Q: How does a binder grip a site where hydrophobic side chains lie among many positively charged arginines? The target is an excisionase-family DNA binding domain protein from Streptomyces, and the binder is a 79-residue minibinder.

Target: MPARLLSIPAVAAALDVDRRTVYRFIAAGDLPVVDLRTGPGRSRVRVPAAGLDEFISRRAVVPPTVRR

Starting binder: SDIADLLFDLIYAHEGRRAALIMYDLMDEAVQNPGATSDEVVEAVFREHGLSERLIREALRLLAESGEDLAAILRADAQ

The two are predicted to dock like this:
């Protein structure tokens, strides 16, 4: 499947948080980024949608397991 | 993309993931100093992080070329 890349404002909207919170997640290493590199010394940084999905999954409240 | 996204990309090219910490501190500075201009916010935070004067000038040029008010955008995001 083709990768989808999100801008930082799109991530903030998707998570319903402010941009400051997204920066905090990136700084902590909790939310991955990719740099598309548009030339030498030029960055264009995006968040992979799959990385956002994994981030959400890690923070989901999971019901207690019914197994022992 | 707005001027905050462009500034993040500029910082990222020089600092990598630390750009996120610097952007967080720019937001704090803008909120804590409502009278400060966008230039003053950038200068204060970039110097605090030990970023070069050349990078500061590149950032200020980016702000001037965009015509957008970085500090206003950061303050609005913080609400």

A: It must cover the nonpolar surface while accommodating the charges. Initially, binder Phe8, Tyr12 and Ala20 cover target Ile8, Tyr23, Ile26, Val33 and Val45, while binder aspartates pair with target Arg19 and Arg20. All structures and binding outcomes here are computed, not measured.

Q: Take that as the template, the best design so far. Does Tyr24 to His leave binding better or worse?

A: Far worse, by prediction. In the binder's second helix, Tyr24 rests against target Arg20. The smaller, more polar histidine may cover that arginine poorly, but the variant has no reliable pose to inspect.

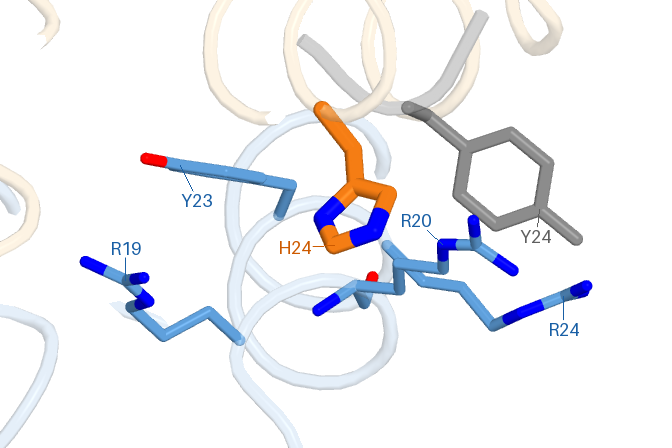
Tyr24 to His near target Arg20 and Tyr23, with the old side chain gray, the new one orange and target residues blue. In every panel, a dashed line is a polar contact in that particular model; some don't hold up in repeat predictions, and the text doesn't count them.

Q: What happens to affinity with Phe8 to Tyr plus Ala20 to Arg?

A: Predicted affinity falls steeply, and no dependable pose emerges. Phe8, in the first helix, touches target Ile8, Tyr23 and Val45, while Ala20 faces target Tyr23, Ile26 and Ala27. Burying either a hydroxyl or a long charged side chain there could be costly.

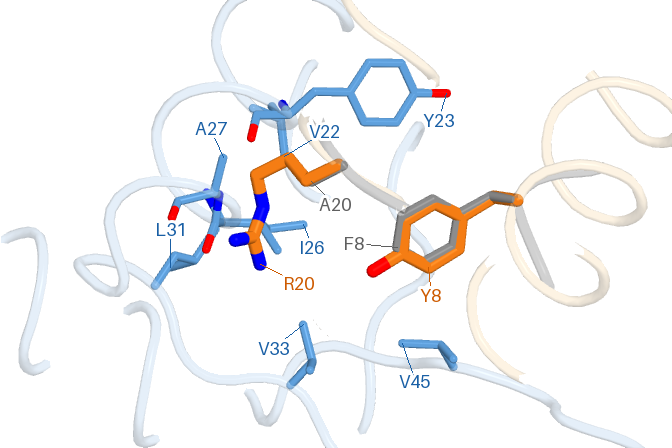
Phe8 to Tyr and Ala20 to Arg, laid onto the template's pose, near target Tyr23, Ile26, Ala27 and Val45.

Q: Does Asp9 to Phe weaken the interaction?

A: Yes, the modelled interaction weakens greatly. Asp9, in the first helix, lies along target Ser43 and Arg44 and hydrogen-bonds to the backbone of target Val45. Phenylalanine's side chain cannot make that bond, which may be why the binder's placement becomes uncertain.

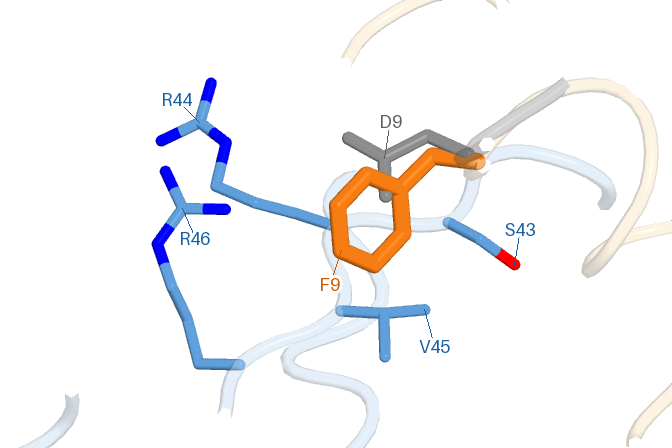
Asp9 to Phe, laid onto the template's pose, beside target Ser43, Arg44 and Val45.

Q: With Asp9 to Trp and Ile73 to Glu, does the binder become less sticky?

A: No, it is predicted to be about equally sticky, so the template stays. The pose shifts, and Trp9 reaches target Val33 through Asp35 and hydrogen-bonds to the backbone of target Arg44. Binder Asp2 and Asp5 leave target Arg19 for Arg44, and Asp5 takes over the bond to target Val45, so gains may offset losses. Binder position 73, in the fifth helix, only grazes Arg19 either way.

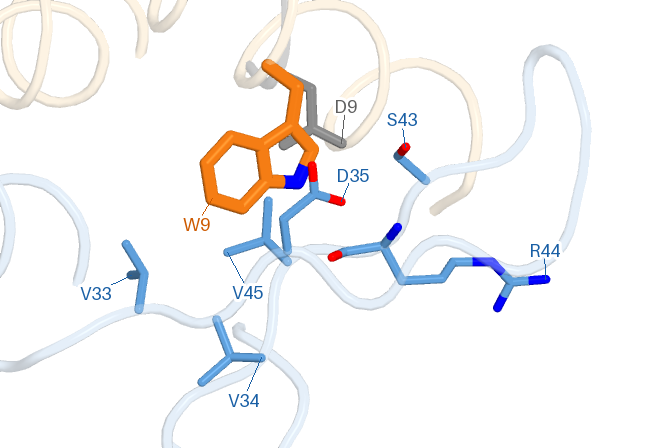
Asp9 to Trp, with the old binder laid onto the new pose, near target Val33, Asp35, Arg44 and Val45.

Q: True or false: Tyr12 to Trp would boost affinity.

A: True, computed affinity goes up, and this variant becomes the template. This first-helix position keeps target Val33, Ser43 and Val45 but lets go of Asp35, while binder Arg17 gains a hydrogen bond to the backbone of target Ile26. The broader ring plausibly suits the nonpolar valines better.

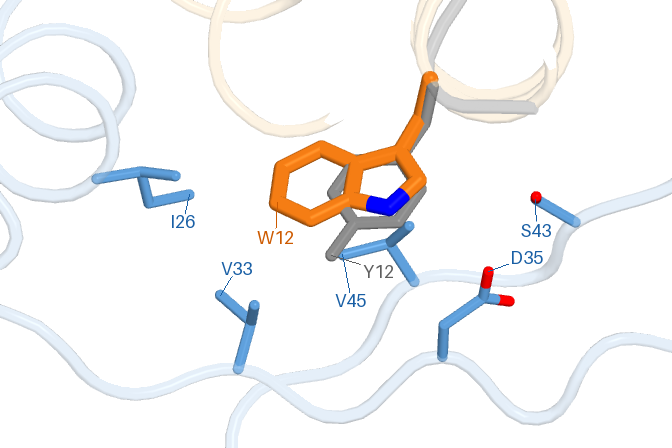
Tyr12 to Trp among target Ile26, Val33, Asp35, Ser43 and Val45.

Q: Tell me whether Arg17 to Leu affects binding.

A: It seems to: predicted binding weakens sharply. Arg17, in the second helix, touches target Ala27 besides bonding to the Ile26 backbone. Leucine leans on Ile26 but cannot donate that bond, a likely cost. Binder Asp28 also loses its salt bridge to target Arg20, although Trp12 gains a hydrogen bond to target Asp35.

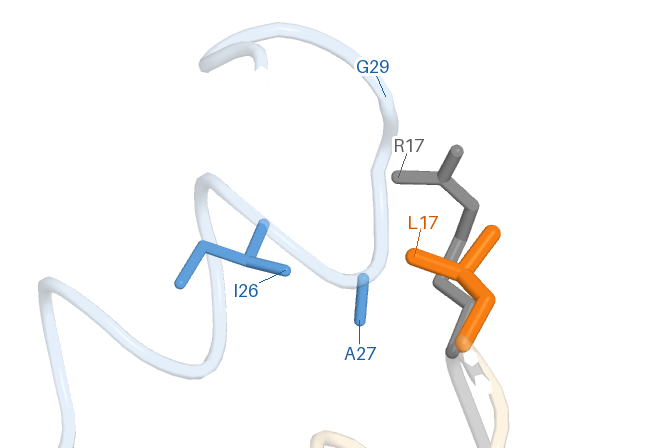
Arg17 to Leu beside target Ile26, Ala27 and Gly29.

Q: Is binding better or worse than the template's with Asp77 to Asn?

A: Better in the prediction, and the mutation is carried forward. Asp77, in the fifth helix, forms a salt bridge with target Arg19. Asparagine stays against that arginine and hydrogen-bonds to it instead. Its backbone also bonds to that of target Arg20, and the backbone of binder Gln79 bonds to target Asp18. The neutral amide may help the binder's tail settle there.

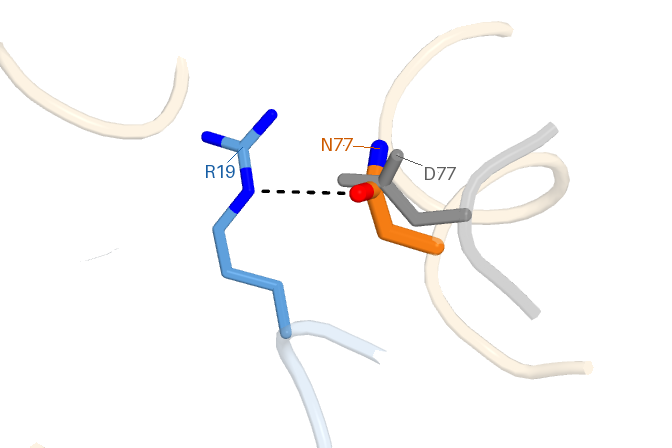
Asp77 to Asn beside target Arg19.

Q: What does Ala20 to Phe do to affinity?

A: Expected affinity falls a long way. The ring meets the same target residues as alanine, Tyr23, Ile26 and Ala27, but binder Trp12 loses target Ser43, Arg17 loses target Ala27, and Asn77 loses its backbone bond to target Arg20. Despite some new contacts elsewhere, the rigid bulk may unseat the binder.

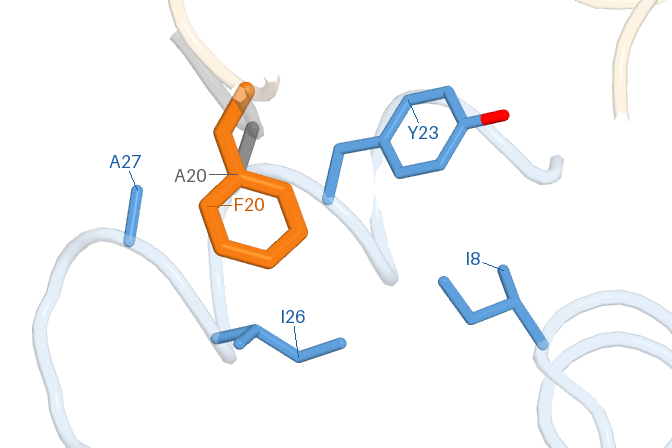
Ala20 to Phe near target Ile8, Tyr23, Ile26 and Ala27.

Q: Does Ala20 to Leu weaken the interaction?

A: No, the modelled interaction is essentially unaffected, and the template keeps alanine. Leucine touches the same target residues, perhaps fitting more flexibly than a ring. Elsewhere contacts are traded: for example, binder Asp9 gains a salt bridge to target Arg46 while binder Asp5 loses its bridge to target Arg19.

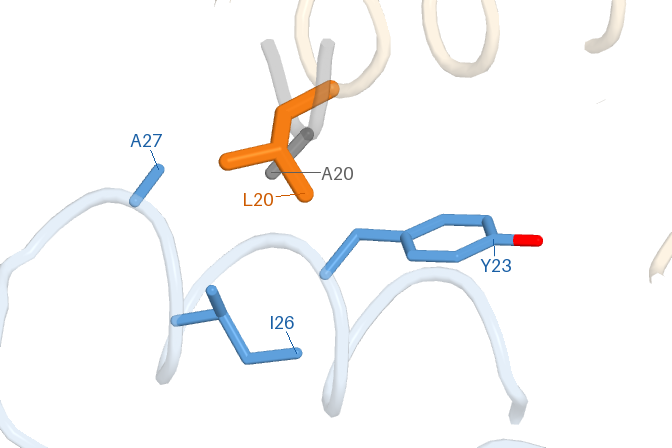
Ala20 to Leu near target Tyr23, Ile26 and Ala27.

Q: Is the variant with Phe8 to Leu and Arg17 to Glu less sticky?

A: Yes, much less sticky, as computed. Leu8 keeps target Ile8 and Val45 but misses Tyr23. Glu17, unable to donate a side-chain hydrogen bond to target Ile26, finds no lasting partner. Binder Asn77 also loses its bonds to target Arg19 and Arg20. Either mutation could be responsible.

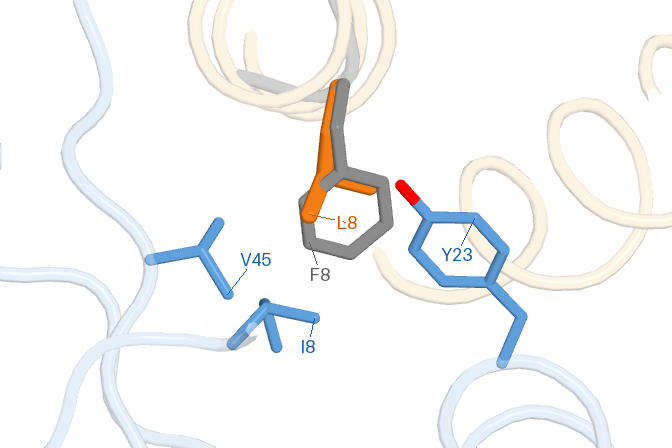
Phe8 to Leu among target Ile8, Tyr23 and Val45.

Q: True or false: Trp12 to Tyr with Tyr24 to His would raise affinity.

A: False; predicted affinity goes far down. Tyr12 touches target Asp35 and Val45, giving up Val33 and Ser43. Tyr24 spans target Arg20 and Arg24 in this template, whereas histidine reaches only Arg20. Both smaller rings fare worse in the earlier single comparisons, so both probably contribute.

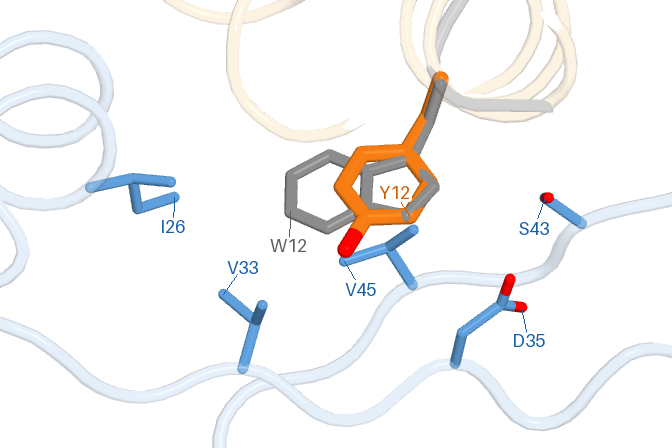
Trp12 to Tyr near target Val33, Asp35, Ser43 and Val45.

Q: Does Ala13 to Gln affect binding?

A: It appears to: modelled binding weakens. Ala13, in the first helix, just brushes target Gly41 and Ser43. Glutamine adds a hydrogen bond to the Ser43 backbone, but binder Arg17 loses touch with target Ala27. The new bond may not repay the cost of confining a long polar side chain.

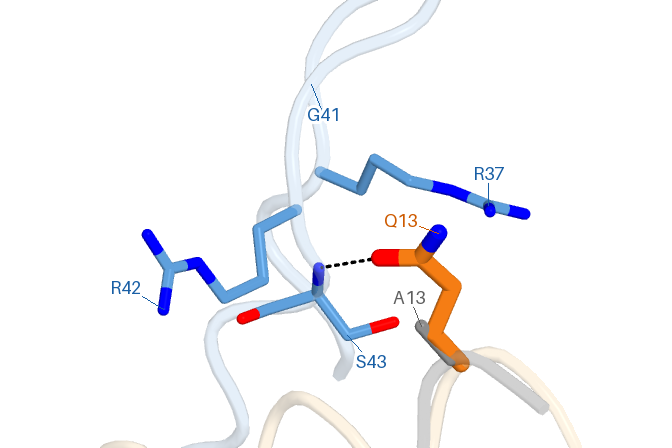
Ala13 to Gln near target Arg37, Gly41, Arg42 and Ser43.

Q: Do Arg17 to Pro and Met23 to Val leave binding better or worse?

A: Worse, by prediction. Proline loses the hold on target Ile26 and Ala27. Val23, also in the second helix, touches target Tyr23 as methionine does, but binder Ala20 slips off that ring. The lost Ile26 backbone bond is again a suspect, though the mutations cannot be separated.

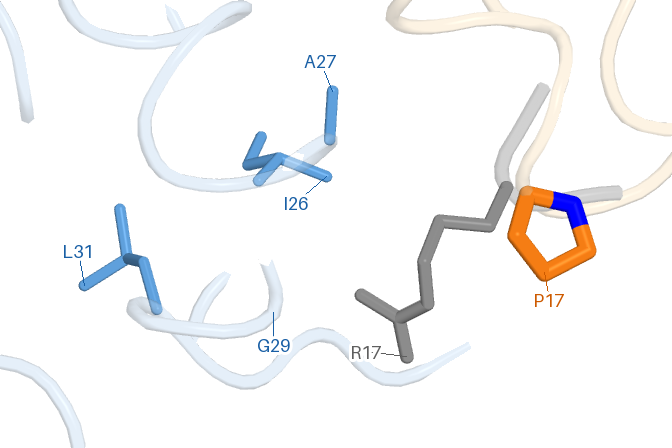
Arg17 to Pro near target Ile26, Ala27, Gly29 and Leu31.

Q: What happens to affinity with Met23 to Tyr and Met27 to Tyr?

A: Computed affinity drops heavily, leaving no trustworthy pose. Both second-helix methionines lie against target Tyr23, and Met27 also meets target Arg20. Flexible chains may mould around that tyrosine in a way that one or both new rings cannot.

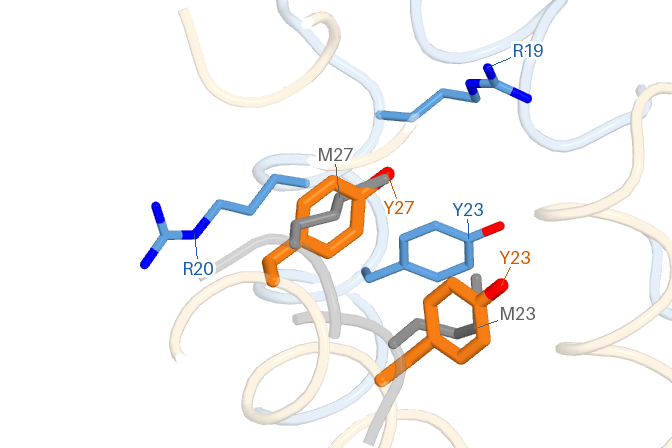
Met23 to Tyr and Met27 to Tyr, laid onto the template's pose, near target Arg19, Arg20 and Tyr23.

Q: Does Asp2 to Leu with Tyr24 to Gln weaken the interaction?

A: No, its predicted strength is about level, and the template stands. Leu2, in the opening loop, gives up the salt bridge to target Arg19. Gln24 keeps target Arg24 and exchanges Arg20 for Tyr23. Binder Trp12 gains target Ile26, but Asn77 and Gln79 lose their hydrogen bonds to the target. The contacts do not explain why this evens out.

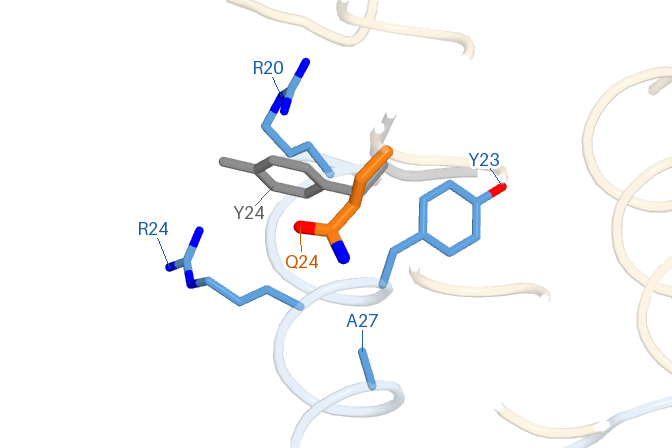
Tyr24 to Gln near target Arg20, Tyr23, Arg24 and Ala27.

Q: With Asp9 to Gln and Glu48 to Arg, does the binder become less sticky?

A: No, it is predicted to be stickier, and both mutations join the template. Like aspartate, Gln9 lies along target Ser43 and Arg44 and bonds to the Val45 backbone. It adds a hydrogen bond to the Arg44 backbone, and its own backbone bonds to that of Ser43. An amide, both donor and acceptor, plausibly suits this loop. Binder Leu10 and Ala13 gain target Arg42 and Trp12 gains target Ile26, while Asp5 loses its bridge to target Arg19. Binder position 48, in the third helix, makes no stable contact before or after, but neither mutation is tested alone.

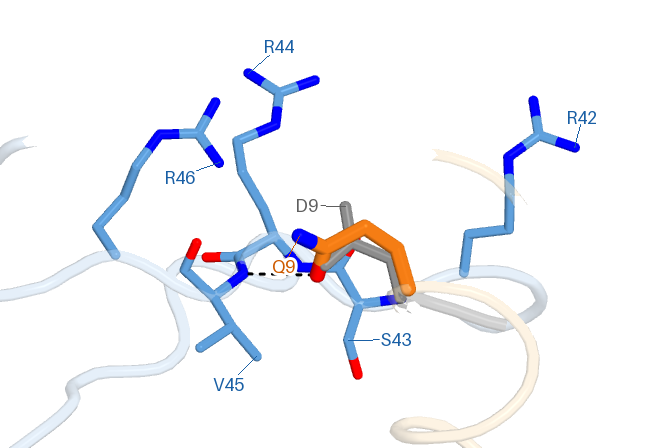
Asp9 to Gln beside target Arg42, Ser43, Arg44, Val45 and Arg46.

Q: Which design is best overall?

A: The one combining Tyr12 to Trp, Asp77 to Asn, Asp9 to Gln and Glu48 to Arg. It is predicted to bind far better than the starting binder, with a confidently modelled interface.

Final binder: SDIADLLFQLIWAHEGRRAALIMYDLMDEAVQNPGATSDEVVEAVFRRHGLSERLIREALRLLAESGEDLAAILRANAQ

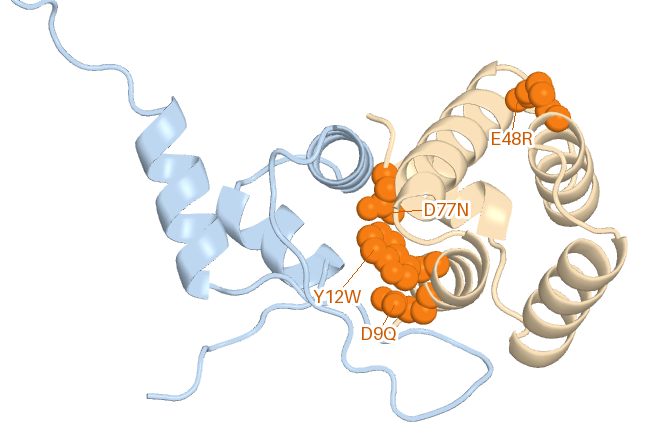
The final complex, with the target pale blue, the binder pale orange and side chains that differ from the start as orange spheres.

Q: So what does this target want from a binder?

A: The predictions favor a nonpolar core: binder Phe8 against target Ile8, Tyr23 and Val45, and binder Trp12 over target Ile26, Val33 and Val45. Around target Tyr23, they favor alanine or leucine at binder position 20 and keeping the methionines at 23 and 27.

At the edges, they favor hydrogen bonds to the target's backbone: binder Arg17 to Ile26, Asn77 to Arg20, and probably Gln9 to Ser43 through Val45. Despite the site's many arginines, a neutral amide can outdo an acid.

They disfavor phenylalanine at binder positions 9 and 20, glutamine at 13, histidine at 24, paired tyrosines at 23 and 27, and giving up Arg17.